# Mutating an antibody Fv against a Halomonas helix-hairpin-helix protein

The target is a helix-hairpin-helix DNA-binding motif class 1 domain-containing protein from Halomonas.

Target sequence, possibly a single domain: MKTLLKALSLSLLLGTASMALAQEVAPININTADAELLAELPGIGNAKAQAIIDERDANGPFDSVDALARVNGIGEATVANLRDQVEY

Starting Fv, numbered sequentially along each chain: VH: QVQLQHSGGGLEQPGGSLRISCAASGFTVSDNIMSWVRQAPGKGLQWVSTIRSSGGTTHYADSVRGRFTVSRDTSKNMVYLQMNSLRVEDTALYYCVKTKWGTDFWGQGTLVTVSS VL: DIQMTQSPATLSVSPGETVTLSCRASQSIYKALAWYRHKAGQAPMILVSGASNLESGAPARFSGSGYGTEFTLTITSLQSEDFAVYYCLQRFSYPRTFGQGTKVEVK

Predicted structure:
Amino acid sequence: MKTLLKALSLSLLLGTASMALAQEVAPININTADAELLAELPGIGNAKAQAIIDERDANGPFDSVDALARVNGIGEATVANLRDQVEY
Amino acid sequence: QVQLQHSGGGLEQPGGSLRISCAASGFTVSDNIMSWVRQAPGKGLQWVSTIRSSGGTTHYADSVRGRFTVSRDTSKNMVYLQMNSLRVEDTALYYCVKTKWGTDFWGQGTLVTVSS
Amino acid sequence: DIQMTQSPATLSVSPGETVTLSCRASQSIYKALAWYRHKAGQAPMILVSGASNLESGAPARFSGSGYGTEFTLTITSLQSEDFAVYYCLQRFSYPRTFGQGTKVEVK
């Protein structure tokens, strides 16, 4: 089960809970996450997760979330769909 | 310290086969992009092949696709280039290259000569 | 395939001069460009990655710039070891492609 989906589902079920349980969203760091974790992002499967790692290995770390668009096969729509689930 | 030690170069006839190798130390080959780059006599640099760190996906220049195979052996920390159906134009100095975070480290190269 | 075109093909200059080398991509490669110095008898040395990131082993007299299709490498105060061949490499897509090289030679 994807960690992010599990955290979001739990937050929705406990939406009236205390401030400590209001949101359990753990952003995925696009510069440090492995392929398995990256593949949990919306629109990112195994192939694109590996492409993200290849890109940051080849050309250096991302300096913004929008920089993900430099990854061949990742466009602006994909970046928009995952923006709230990542950090850099 | 990062080191890349080449071996396996030599003379072959057209149509022959040869495997060249690159022994790595100071890093793990499966955590890095590993590439083969060659330079034919009097020519510029030509990318030949890459094995990507994640998933081990391989890529080849059109001129070698179907004839060359890049692979790695993580337990021995080795990268290989199996060269089949060799042609005279494959004659070159072959470099093993490590890439991580945009930074390269190049081995000294090994010479492959293909001639009758 | 992405074609990389370097200019000039040859540059004749004196030590201490400042030079600018050009590299053009046949389509956008964003910032996915590396520059190399290749001296005869040695392995190529990476100077710049990501179009403008000076590599830790590269002398401070080197700098890169560019985005998309047009890229430059500037060498200030040329030293004796800088008389060499320079290559650009696109790292945006496979197959990876080098430019044909610029030879920097003593005048």

Every structure and binding effect described here was computed, and none was measured.

## CDR-L1 beside the target's Asn59

With the starting design as the baseline, the first mutation was VL Ala32 to Val, at a position that only grazed the target's Asn59. Predicted affinity was much lower. The mutant could not be placed reliably on the target, perhaps because valine branches close to the backbone, where room may be limited.

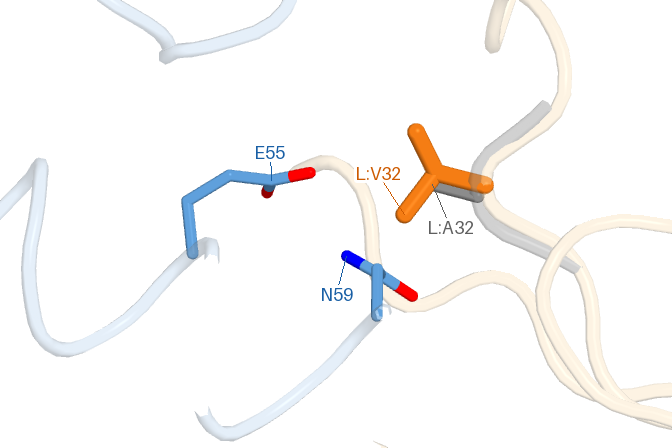
VL Ala32 to Val, overlaid on the earlier pose near target Glu55 and Asn59, with the old side chain in gray, the new one in orange and target residues in blue. These views use one predicted model apiece and draw its polar contacts as dashes; the text follows the consensus of the predictions, so the two can differ.

## CDR-H3 and the target's Asp57

VH Lys100 lay against Asp57, on a target helix, and formed a salt bridge with it. Changing Lys100 to Asn was expected to hurt badly. No dependable binding mode emerged. Asparagine is shorter and neutral, so losing the charge pair is a likely cause.

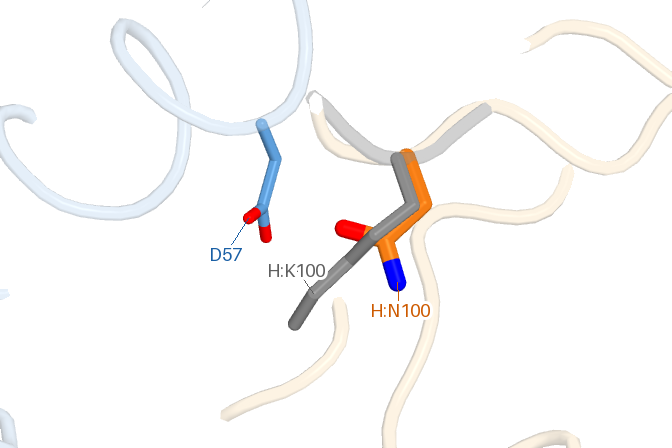
VH Lys100 to Asn, overlaid on the earlier pose with target Asp57.

VH Lys100 to His put a ring in place of the same salt-bridging lysine. This mutant also underperformed severely in silico, and its placement was uncertain. Histidine is mostly uncharged at neutral pH and lacks lysine's reach, probably making it a poor partner for Asp57.

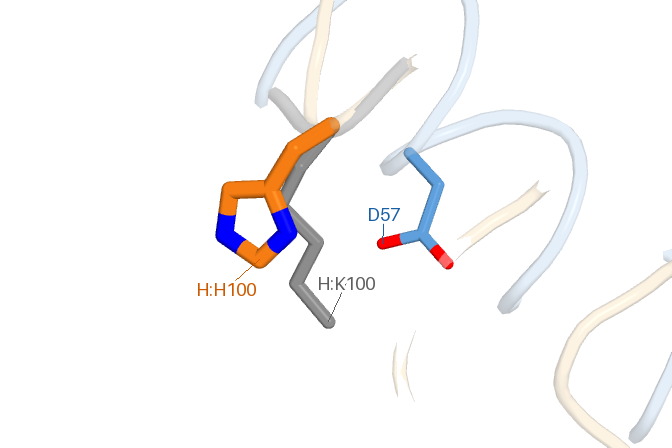
VH Lys100 to His, overlaid on the earlier pose with target Asp57.

VH Lys100 to Arg kept a positive charge opposite Asp57. Predicted affinity fell steeply, again without a trustworthy model of the complex. Charge alone therefore cannot explain this position: lysine's slim shape may fit where arginine's broad, flat tip does not. The baseline kept Lys100.

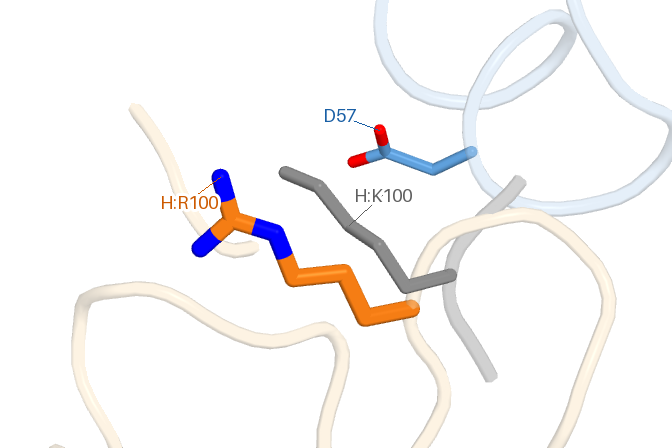
VH Lys100 to Arg, shown with target Asp57.

## CDR-L3 and the target's Asp54

VL Arg96 made a salt bridge with Asp54, one helical turn from Asp57. The mutation Arg96 to Lys gave far lower predicted affinity. With no clear pose to inspect, one can only infer that arginine's length and multiple hydrogen-bond donors mattered along with its charge.

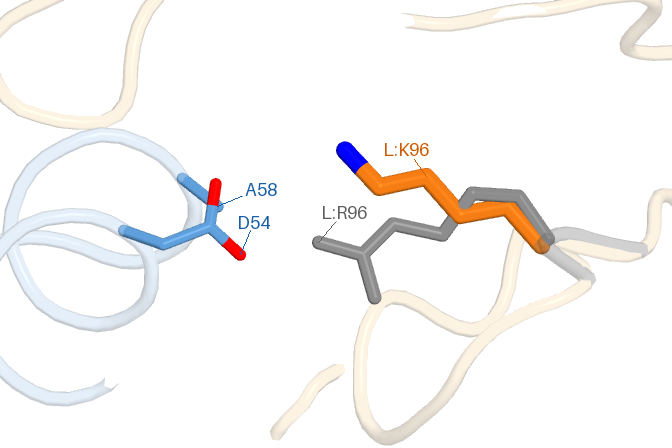
VL Arg96 to Lys, overlaid on the earlier pose with target Asp54 and Ala58.

VL Arg96 to Tyr exchanged that bridging side chain for a neutral aromatic one. It underperformed in silico, though less drastically than the lysine mutant. Its pose was also unresolved, so the contacts do not explain the difference. Neither substitute seemed to reproduce arginine's fit, and Arg96 stayed.

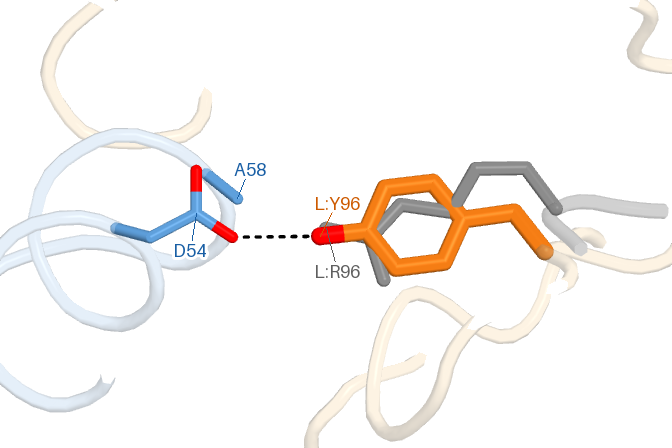
VL Arg96 to Tyr, shown with target Asp54 and Ala58.

## CDR-L2 at the edge of the site

VL Gly50 to Ala added a methyl group to a residue that just brushed the target's Asn59. Predicted affinity was higher, and this mutant became the baseline. Ala50 made the same faint contact, while VL Lys31 now sat near the target's Arg70, a normally unfavorable meeting of like charges. These contacts do not account for the gain. Alanine may have steadied the loop, since it allows fewer backbone shapes than glycine.

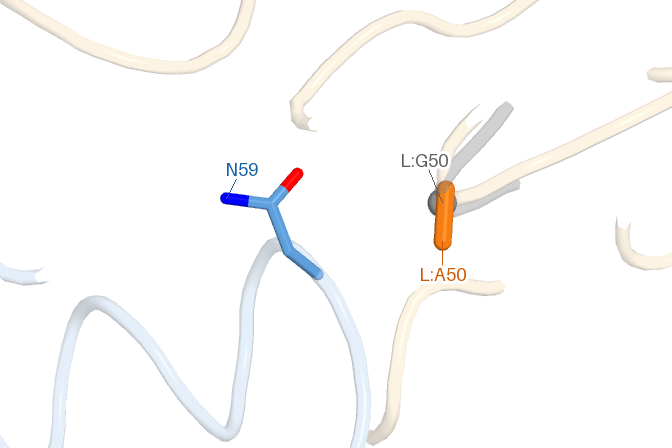
VL Gly50 to Ala, shown with target Asn59.

## CDR-H2 and CDR-L3 along the target helix

VH Gly55, in CDR-H2, made only glancing contact with the target's Gln50. Mutating Gly55 to Glu was expected to hurt considerably. The prediction did not settle on a binding mode. The loop may need a backbone conformation that favors glycine, and an extra negative charge could be unwelcome near this acidic helix.

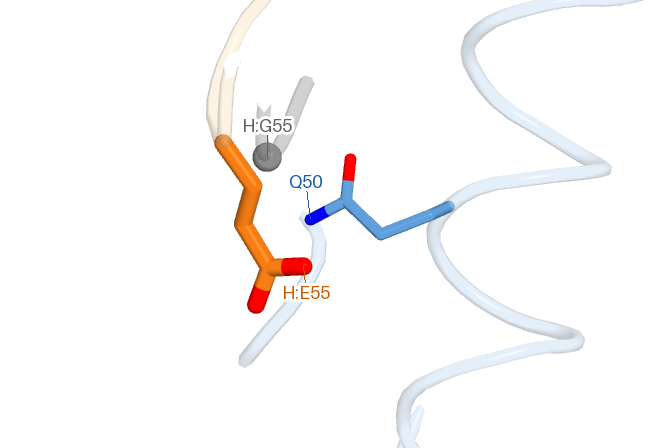
VH Gly55 to Glu, shown with target Gln50.

In CDR-L3, VL Tyr94 rested against the target's Asp54 and hydrogen-bonded to it. The Tyr94 to Leu mutant fell far short of the baseline in silico and had no reliable pose. Leucine offers neither a hydroxyl nor a flat ring, so it probably left the carboxylate beside a nonpolar group with no hydrogen bond in return.

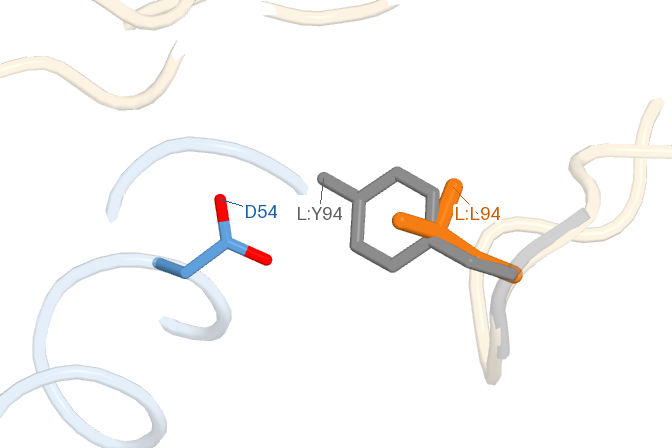
VL Tyr94 to Leu, overlaid on the earlier pose with target Asp54.

VH Gly55 to Phe placed a large, neutral ring at the position skimming the target's Gln50. Predicted affinity dropped sharply, and the complex could not be modelled with confidence. Since both an acidic and an aromatic replacement fared poorly, limited space or backbone geometry is a better shared explanation than charge.

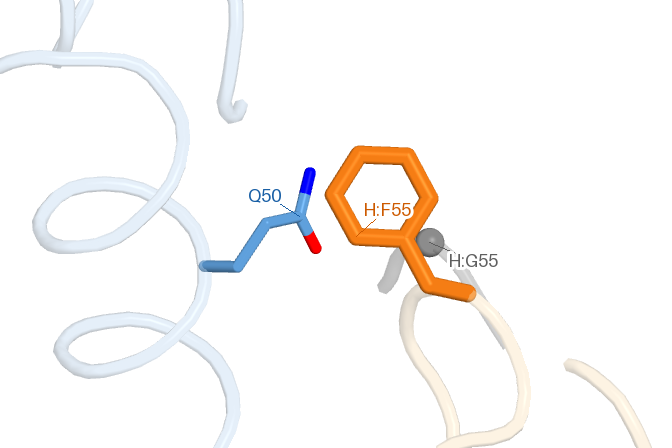
VH Gly55 to Phe, shown with target Gln50.

Its neighbor VH Ser54 nestled against the target's Gln50 and Ile53. Lengthening it, Ser54 to Gln, led to much lower predicted affinity. No convincing pose was found. Glutamine is still polar, but it may be too long for a spot so close to the helix.

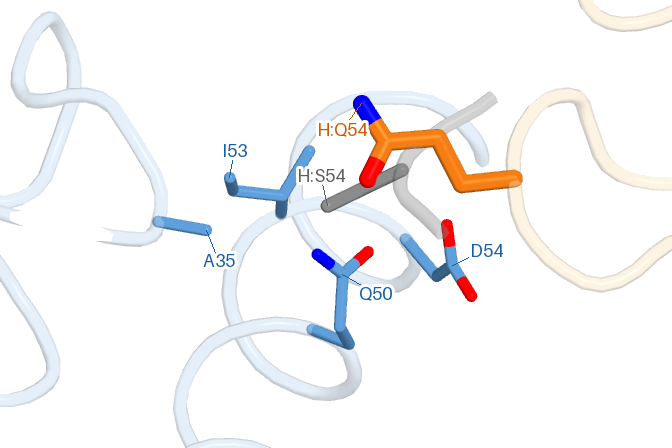
VH Ser54 to Gln, shown with target Ala35, Gln50, Ile53 and Asp54.

## The CDR-H3 backbone and the CDR-H2 tip

VH Gly102 formed a backbone-to-backbone hydrogen bond with the target's Asp57. The mutation Gly102 to Leu was expected to do substantial harm, and it left the Fv's placement unclear. Leucine can make the same backbone bond in principle, but its bulk probably prevented the close approach or loop shape that the bond required.

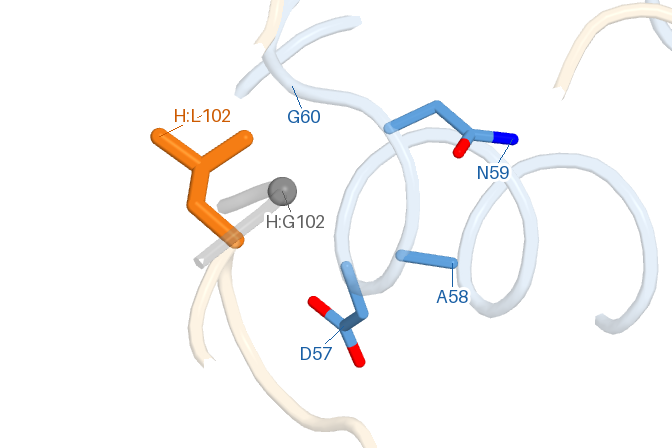
VH Gly102 to Leu, shown with target Asp57, Ala58, Asn59 and Gly60.

VH Ser54 to Gly removed the side chain that met the target's Gln50 and Ile53. In silico, this mutant underperformed by a wide margin and gave no dependable pose. Glycine may have sacrificed packing and loosened the loop. Together with the glutamine result, this suggests that serine was about the size the site wanted. The baseline still carried only VL Gly50 to Ala.

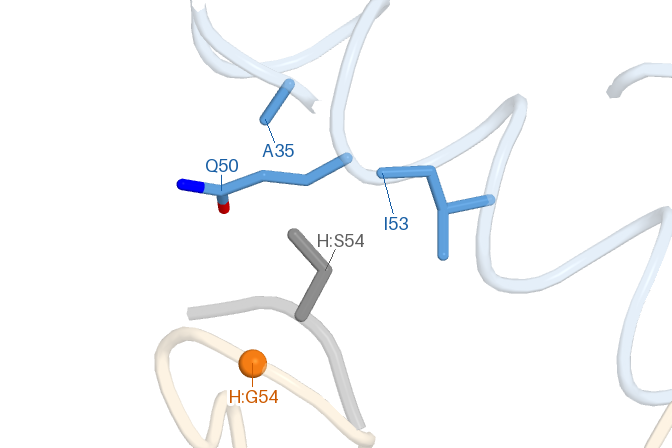
VH Ser54 to Gly, overlaid on the earlier pose with target Ala35, Gln50 and Ile53.

## CDR-L1 and the surface around the target's Asn59

VL Ala32 to Lys put a long, positive side chain where alanine had scarcely reached Asn59. Predicted affinity was much higher, and the mutation joined VL Ala50 in the baseline.

VL Lys32 lay against the target's Glu55 and Asn59, formed a salt bridge with Glu55 and donated a hydrogen bond to the backbone of Arg70. Some contacts were lost elsewhere: the packing of VH Thr99 against target Ala58, that of VH Trp101 against target Gly60, and a salt bridge between VL Lys31 and target Asp63. The new interactions apparently outweighed them. Unlike valine, lysine is unbranched, which may have let it pass Asn59 and reach more distant polar partners.

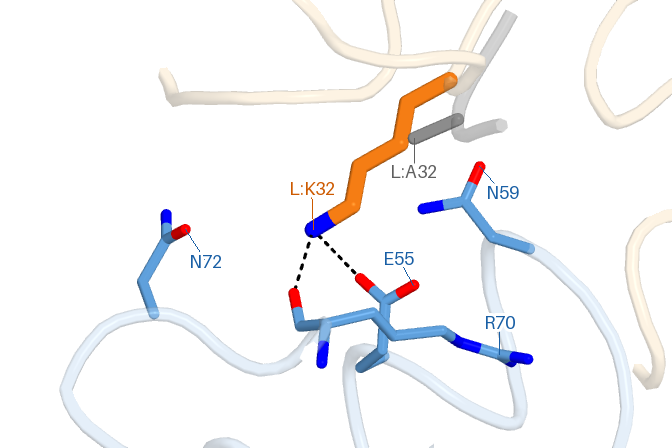
VL Ala32 to Lys, shown with target Glu55, Asn59, Arg70 and Asn72.

VL Lys32 to Asn then altered the residue linking the target's Glu55, Asn59 and Arg70. Against the updated baseline, predicted affinity was far lower. The pose became uncertain. Asparagine can hydrogen-bond, but it probably lacked the length and charge to maintain that network, so Lys32 was retained.

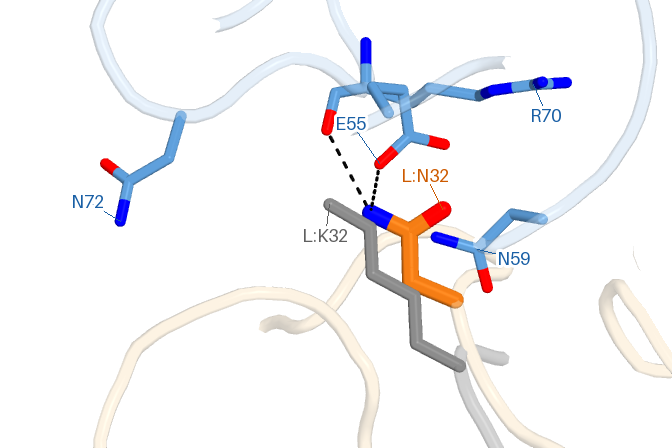
VL Lys32 to Asn, shown with target Glu55, Asn59, Arg70 and Asn72.

In the same loop, VL Tyr30 had no persistent contact with the target. The Tyr30 to Asp mutant outperformed the baseline in silico and replaced it. Asp30 made no lasting contact either, so any explanation is indirect. It might have influenced the loop's shape or offset the positive charge of neighboring VL Lys31 and Lys32.

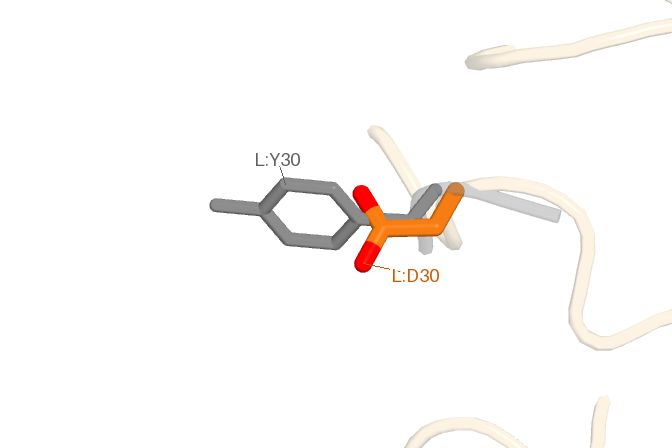
VL Tyr30 to Asp, with no target residue close enough to be drawn.

## The base of CDR-H3

By this point, VH Thr99 touched the target's Asp57 and Ala58 only lightly. Trimming Thr99 to Ala was expected to hurt greatly, and the baseline kept threonine. Ala99 still brushed Asp57 but no longer reached Ala58. That small loss hardly explains so large an effect, and threonine may instead have helped support the shape of CDR-H3.

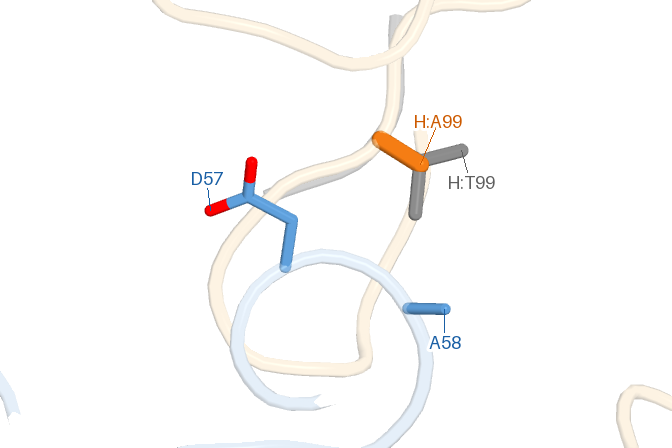
VH Thr99 to Ala, shown with target Asp57 and Ala58.

## What the target wants from a binder

The best design overall carried VL Tyr30 to Asp, Ala32 to Lys and Gly50 to Ala, with VH unchanged. Its predicted affinity was far higher than that of the starting Fv, and its interface was modelled with confidence.

Final sequence: VH: QVQLQHSGGGLEQPGGSLRISCAASGFTVSDNIMSWVRQAPGKGLQWVSTIRSSGGTTHYADSVRGRFTVSRDTSKNMVYLQMNSLRVEDTALYYCVKTKWGTDFWGQGTLVTVSS VL: DIQMTQSPATLSVSPGETVTLSCRASQSIDKKLAWYRHKAGQAPMILVSAASNLESGAPARFSGSGYGTEFTLTITSLQSEDFAVYYCLQRFSYPRTFGQGTKVEVK

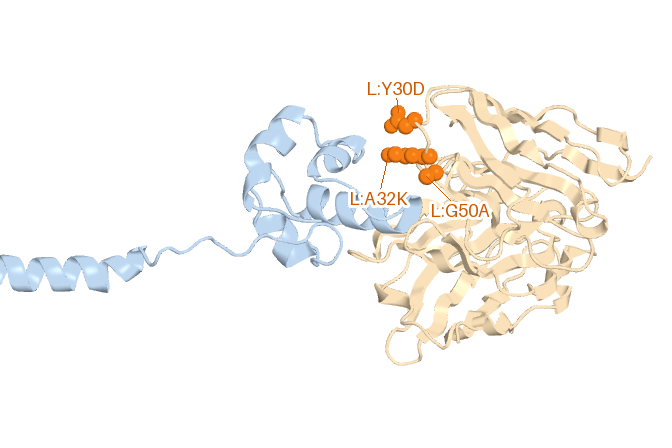
The final complex, with the target in pale blue, the binder in pale orange and the side chains that differ from the start as orange spheres.

The predictions favored a binder that gave the target's acidic helix well-fitted polar partners. In the final model, Asp54 made a salt bridge with VH Arg52 and a hydrogen bond with VL Tyr94. Asp57 hydrogen-bonded to VH Ser53 and, through its backbone, to the backbones of VH Trp101 and Gly102. Glu55 was served by a long, unbranched, positive side chain, the lysine at VL position 32, which also reached the target backbone at Arg70.

Around these, VH Ile33 lay against the target's Asp57 and Ala58, VH Trp101 covered Arg56 and Pro61, and VL Arg91 hydrogen-bonded to Ala58 and Asn59. Positions close to the helix favored small residues: serine at VH 54 and glycine at VH 55 and 102. At the margins, the predictions preferred VL Ala50 and Asp30, although neither added a direct contact.

The predictions argued against adding bulk at those small VH positions, trimming VH Ser54 or Thr99, putting leucine in place of VL Tyr94, or using valine or asparagine at VL 32. They also favored keeping VH Lys100 and VL Arg96, even though their starting salt bridges were not among the final model's main contacts. At both positions, exchanging lysine and arginine sharply lowered predicted affinity, suggesting that this target wants a matching shape as well as a matching charge.